# Design review: a minibinder for the molybdopterin synthase sulfur carrier subunit

Target, a bacterial molybdopterin synthase sulfur carrier subunit: MFNVTVEYFASLREQSGVDQEQVQVRARNYLELYRELQSKHGFDLDAAHVQVAVNDEFTLMSHPVQEGVRVVFIPPIAGG

Starting binder, 74 residues: HDDETEEEAEERRRKARADIRIMRRLFKKLVERLGRAIRRARESGGGPTPEILWLLSLLAMLPRQLPYFYPQLQ

Modelled complex:
């Protein structure tokens, strides 16, 4: 179990309805974390189109989750 | 009546400020890391490293609608 704070950005904030949330998760990496939250909130975006930043540093989705980190999932922002 | 209510306009501004705050934090760290990677490559006499190319691809992902984060690149 990991305690993480997830900040939601752009369309993900709209779909989750919150700016951030603190969650306890068993996800081993950020891909699994995204998919768990996607199921919870009904995010439209596939994980392949989403980037992740951990403690303000862009990180691979395959990176292991760490206790107490701040996570931001970054969807495609430009509607261009 | 306008296409957008006053309440909707305030909500839009609040969301934009939150997005800008997040992007500013991420952008500062990204630019700092890119600067170090460029300096390291120049000291080695080499061209763009895989790290530089990856960081540039992340910067290319950022939308032009957030120009306040882009002045640092100019």
């Amino acid at each position: 179990m990991f305690n993480v704070t997830v900040e939601y950005f752009a369309s993900l904030r709209e779909q989750s309805g919150v700016d951030q949330e603190q969650v306890q998760v068993r996800a081993r990496n950020y891909l699994e974390l995204y998919r768990e939250l996607q199921s919870k909130h009904g995010f439209d975006l596939d994980a392949a189109h989403v980037q992740v930043a951990v403690n303000d540093e862009f990180t691979l989705m395959s990176h292991p989750v760490q206790e107490g980190v701040r996570v931001v999932f970054i969807p495609p922002i430009a509607g261009g | 009546h306008d296409d957008e209510t006053e309440e909707e306009a305030e909500e839009r501004r609040r969301k934009a400020r939150a997005d800008i705050r997040i992007m500013r934090r991420l952008f500062k760290k990204l630019v700092e890391r890119l600067g170090r990677a460029i300096r390291r490559a120049r000291e080695s006499g080499g061209g763009p490293t895989p790290e530089i190319l990856w960081l540039l691809s992340l910067l290319a992902m950022l939308p032009r609608q957030l120009p306040y984060f882009y002045p640092q690149l100019q």

The site combines a hydrophobic surface, formed by target Phe9, Ala53, Phe58, Ile74 and Ile77, with charged residues such as Arg13 and Asp56. The binder's first helix runs from target Arg13 across Phe9 to Phe58, while its second meets Phe58, Gln51 and Ile77. All structures here are modelled, and every binding outcome is a prediction from those models rather than a measurement. Each variant is compared with the parent sequence, the best design up to that point.

## The first helix and the hydrophobic surface

With A18L, predicted affinity rises. Binder Ala18 has no stable partner, whereas leucine reaches target Arg13, probably covering the nonpolar stem of that side chain. Binder Arg14 also gains a salt bridge to target Asp19, although binder Met61 leaves target Gln51. A18L enters the parent sequence.

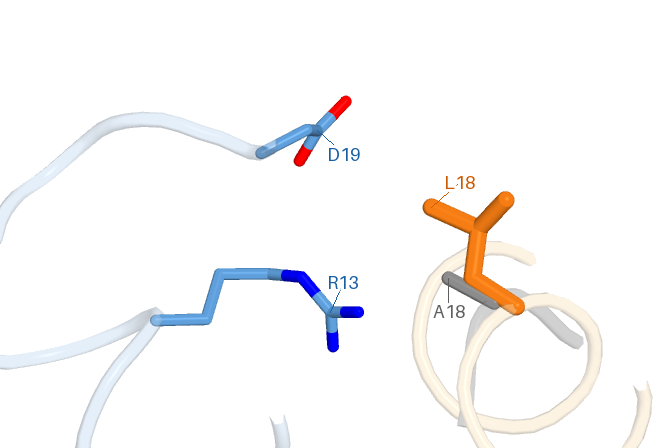
A18L beside target Arg13 and Asp19, with the old side chain gray, the new one orange and target residues blue. These views use one predicted model apiece and draw its polar contacts as dashes; a bond that most other predictions lack is treated as absent in the text.

L18A/L30A/Q65F is expected to be a much weaker binder. The alanines only graze target Arg13 and Phe58, where the leucines were packed. On the second helix, binder Phe65 keeps target Ile77 and adds Ile74. Lost leucine packing may outweigh that gain, but the mutations are not separated.

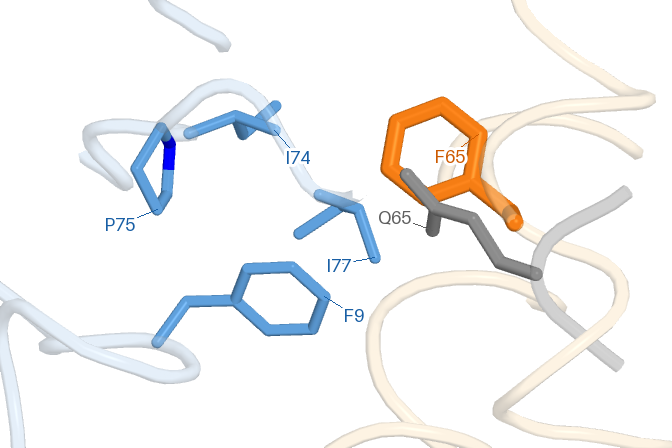
Q65F among target Phe9, Ile74, Pro75 and Ile77.

Predicted binding is far weaker for K15R/D19T/L26N, which cannot be placed reliably on the target. In the parent sequence, Lys15 pairs with target Glu14, Asp19 with target Arg13, and Leu26 rests against target Ala53, Asp56, Phe58 and Ile74. A polar amide in that mostly hydrophobic spot is one plausible cost.

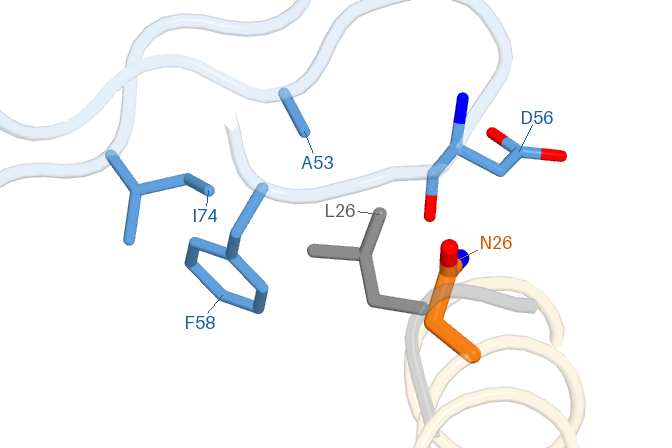
L26N, overlaid on the parent pose, with target Ala53, Asp56, Phe58 and Ile74.

I22W alone makes predicted affinity fall sharply. Binder Ile22 sits against target Phe9 and Val72, and with tryptophan no convincing complex forms. The indole is probably too large for the space beneath the first helix.

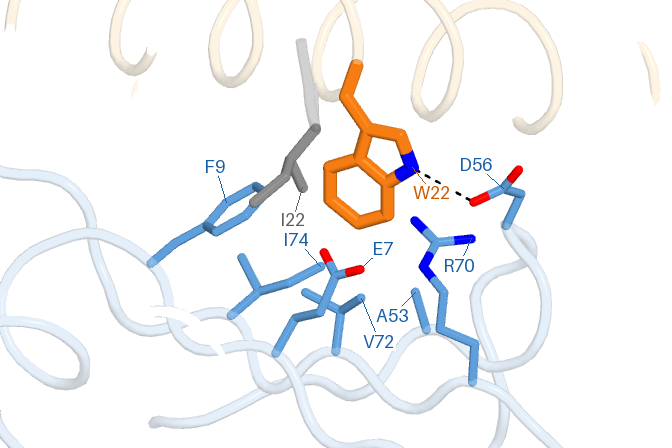
I22W with nearby target residues, including Glu7, Phe9, Val72 and Ile74.

## The second helix and the edges of the site

M23A/P50A/W54L is predicted to be harmless but no improvement, so it is not kept. Binder position 23 nearly loses target Phe9, position 54 lets go of target Phe58, and position 50 has no lasting contact either way. New contacts may compensate: binder Arg64 reaches target Ile77, and binder Gln65 reaches target Phe9 and the Pro75 backbone.

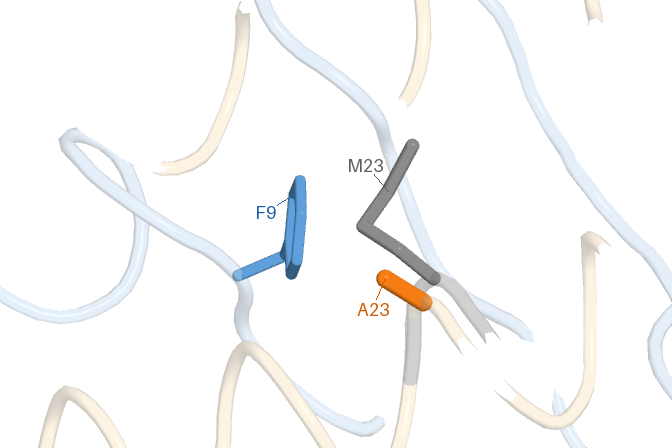
M23A next to target Phe9.

R33Q/L55Y/Q65Y is expected to be a stronger binder and becomes the parent sequence. Binder Tyr65 retains target Ile77 and adds Phe9. Binder Gln33 preserves a hydrogen bond to the target Phe58 backbone and touches Glu57, which also gains a salt bridge from binder Arg36. Position 55 stays off the interface. Broader aromatic packing is a reasonable explanation, though no single mutation can take the credit.

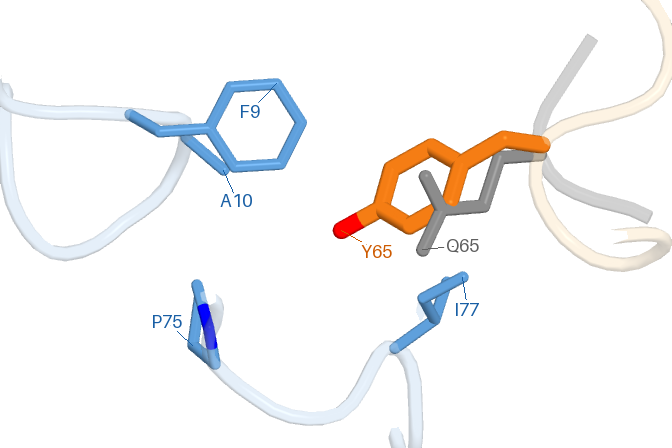
Q65Y with target Phe9, Ala10, Pro75 and Ile77.

## Charged positions on and off the interface

R14S/D19N/K29F is predicted to be very harmful, leaving no dependable binding mode. It removes the binder charges that pair with target Asp19 and Arg13, and replaces Lys29, which lies against target Asp56 and Glu57, with a nonpolar ring. The combined loss of charge complementarity may be responsible.

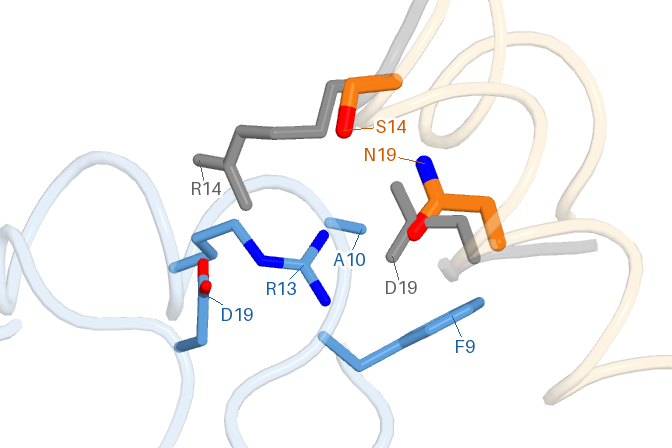
Binder D19N and R14S, overlaid on the parent pose, with target Phe9, Ala10, Arg13 and Asp19.

With R64S, predicted binding is weaker. Both arginine and serine at this second-helix position touch target Ile77, so the contacts do not explain the difference.

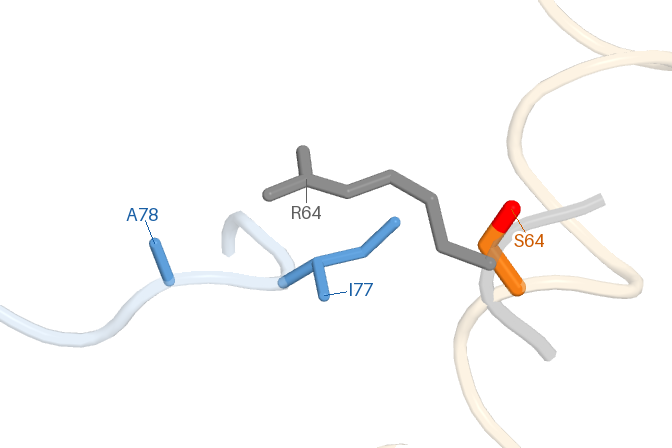
R64S beside target Ile77 and Ala78.

D2P leaves predicted affinity essentially unchanged and is not carried forward. The position lies in the binder's N-terminal loop, where neither residue engages the target.

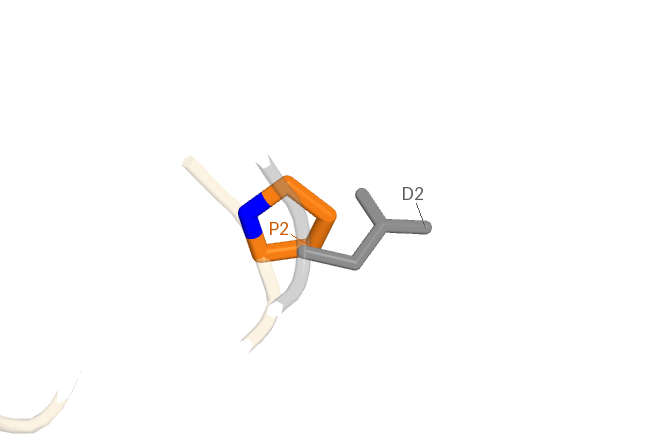
D2P, with no target residue near enough to draw.

## The first helix from target Arg13 to Phe58

Predicted affinity falls steeply with K15L/D19F/K29E, and the binder's placement becomes uncertain. Leu15 cannot keep the salt bridge to target Glu14, and Phe19 cannot reproduce aspartate's bonds to target Arg13 and the Ala10 backbone. Binder Glu29 would also face the like charges of target Asp56 and Glu57. Any of these could contribute.

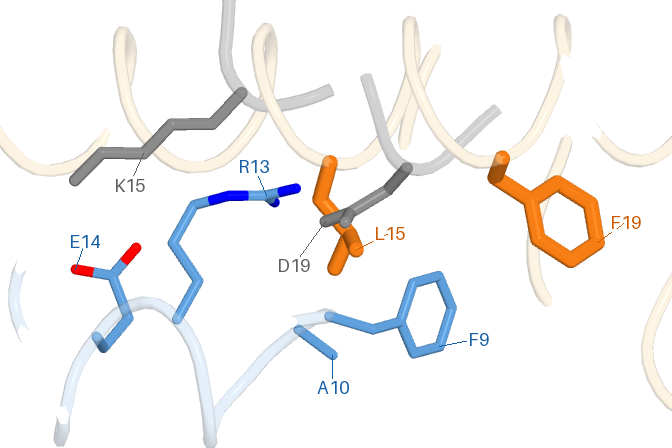
K15L and D19F, overlaid on the parent pose, with target Phe9, Ala10, Arg13 and Glu14.

L18I is predicted to be strongly harmful. Leucine lies against target Arg13 and Asp19, while isoleucine only brushes Asp19, and binder Ile22 loses target Glu7. The two side chains are the same size, which suggests that shape matters: leucine branches farther from the backbone and carries its bulk toward the target.

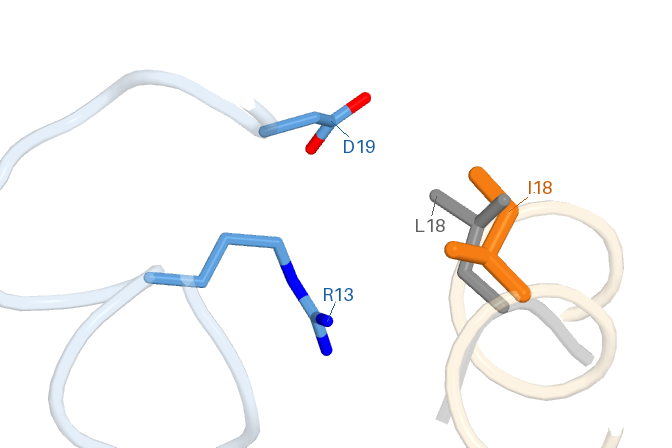
L18I near target Arg13 and Asp19.

The D19V variant is expected to be a far weaker binder. Valine still touches target Phe9 but gives up both the hydrogen bond to the Ala10 backbone and the salt bridge to Arg13. Packing alone appears insufficient at this position.

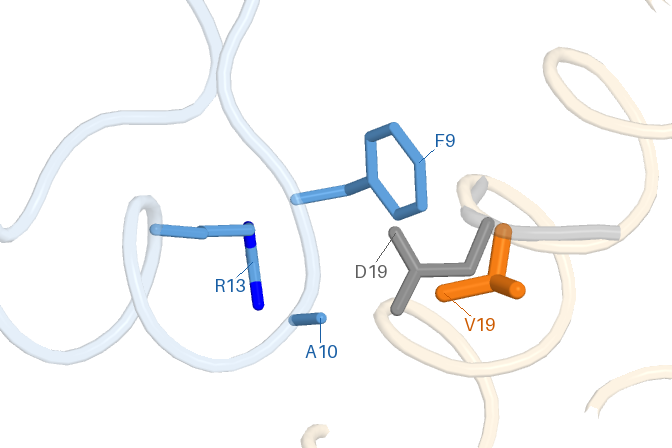
Binder D19V with target Phe9, Ala10 and Arg13.

For I22R/K29Y/R64Y, predicted binding is much weaker, with no well-defined complex. The replaced residues contact target Glu7 and Phe9, Asp56 and Glu57, and Ile77, respectively. A long, charged arginine may fit poorly where Ile22 sits, but the tyrosines could share the blame.

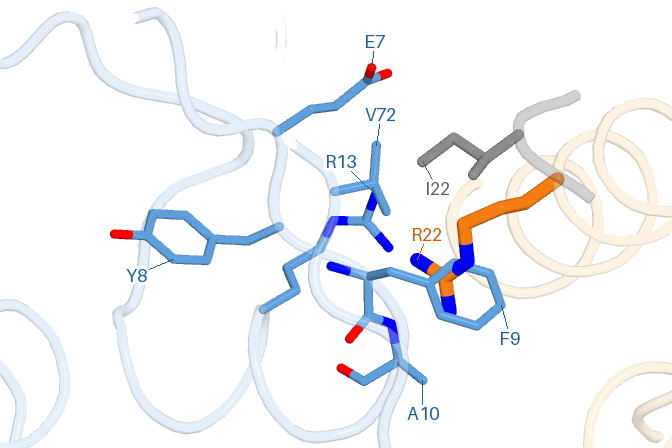
I22R, overlaid on the parent pose, with target residues including Glu7, Phe9 and Val72.

L18F/L26I/L58E brings a large fall in predicted affinity, and the model finds no trustworthy arrangement. All of these leucines pack against the target: Leu18 on Arg13 and Asp19, Leu26 around Phe58 and Ile74, and second-helix Leu58 on Gln51 and Phe58. Altered shapes or a charge against the Phe58 ring could each disturb the fit.

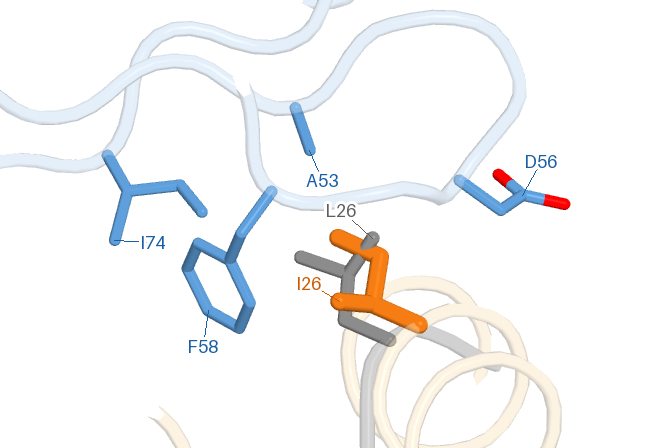
L26I among target Ala53, Asp56, Phe58 and Ile74.

D19N on its own is predicted to be helpful and joins the parent sequence. Asparagine keeps the contact with target Phe9 and the bond to the Ala10 backbone, while a hydrogen bond replaces the Arg13 salt bridge. Binder Tyr65 and Phe69 also gain contact with target Ala10. The position seems to need hydrogen bonding more than charge, so the loss with R14S/D19N/K29F probably comes from the other mutations or the combination.

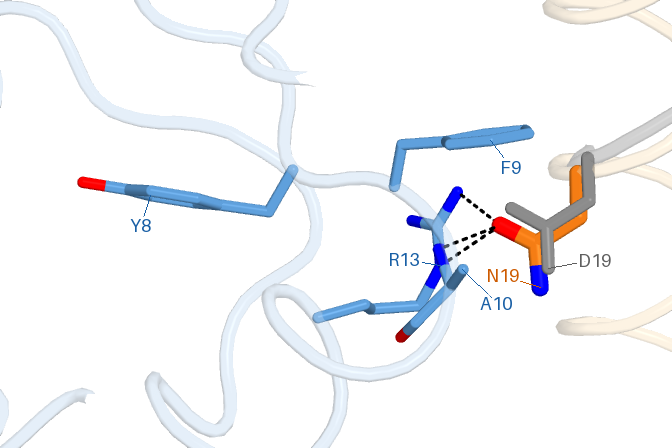
Binder D19N with target Tyr8, Phe9, Ala10 and Arg13.

With L26I alone, predicted binding is far weaker. Isoleucine keeps target Asp56 and Phe58 but trades Ile74 for Ala53. Binder Gln33 and Leu62 lose their packing on target Phe58, and binder Tyr65 loses target Ala10, suggesting that branching near the backbone shifts how both helices sit.

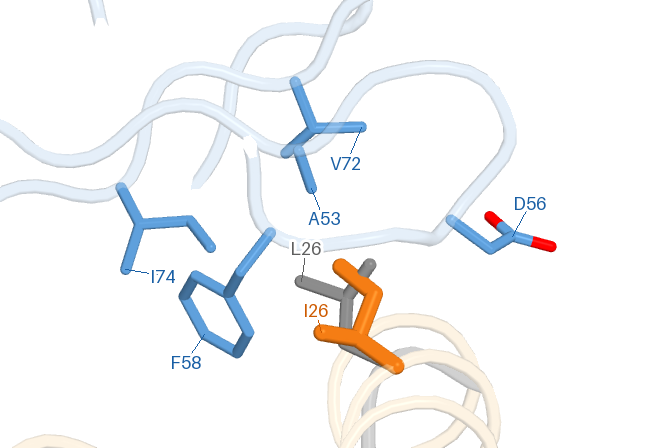
L26I with target Ala53, Asp56, Phe58, Val72 and Ile74.

## The interface as a whole

The best design carries A18L/D19N/R33Q/L55Y/Q65Y. Its interface is modelled with confidence, and its predicted binding is much stronger than that of the starting binder.

Final sequence: HDDETEEEAEERRRKARLNIRIMRRLFKKLVEQLGRAIRRARESGGGPTPEILWYLSLLAMLPRYLPYFYPQLQ

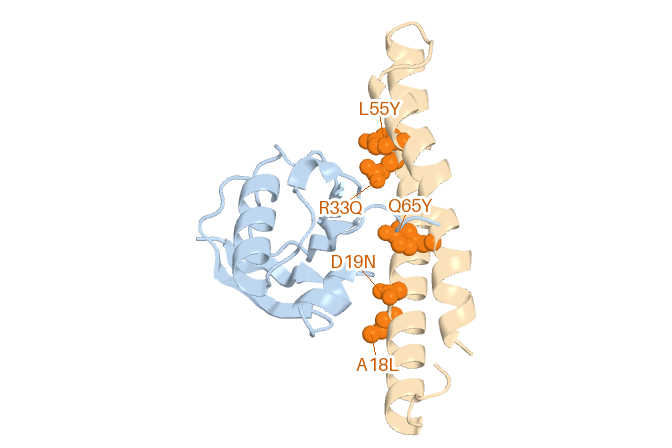
The final complex, with the target pale blue, the binder pale orange and side chains that differ from the start as orange spheres.

The predictions favor closely fitted aliphatic residues on the binder's first helix: Leu18 against target Arg13, Ile22 against Phe9, and Leu26 against Phe58 and Ile74. Binder position 19 needs a small polar side chain that bonds to target Arg13 and the Ala10 backbone, with asparagine preferred over aspartate. On the second helix, the best design spans target Phe9 and Ile77 with Tyr65, although its benefit is not isolated, and Arg64 is favored over serine. Binder Arg14, Lys15, Arg25, Lys29 and Arg36 complement the target's acidic residues, but none is tested alone.

The predictions argue against isoleucine at binder positions 18 and 26, tryptophan at 22, and a nonpolar residue at 19. Position 2 and, as a group, positions 23, 50 and 54 tolerate the changes tried.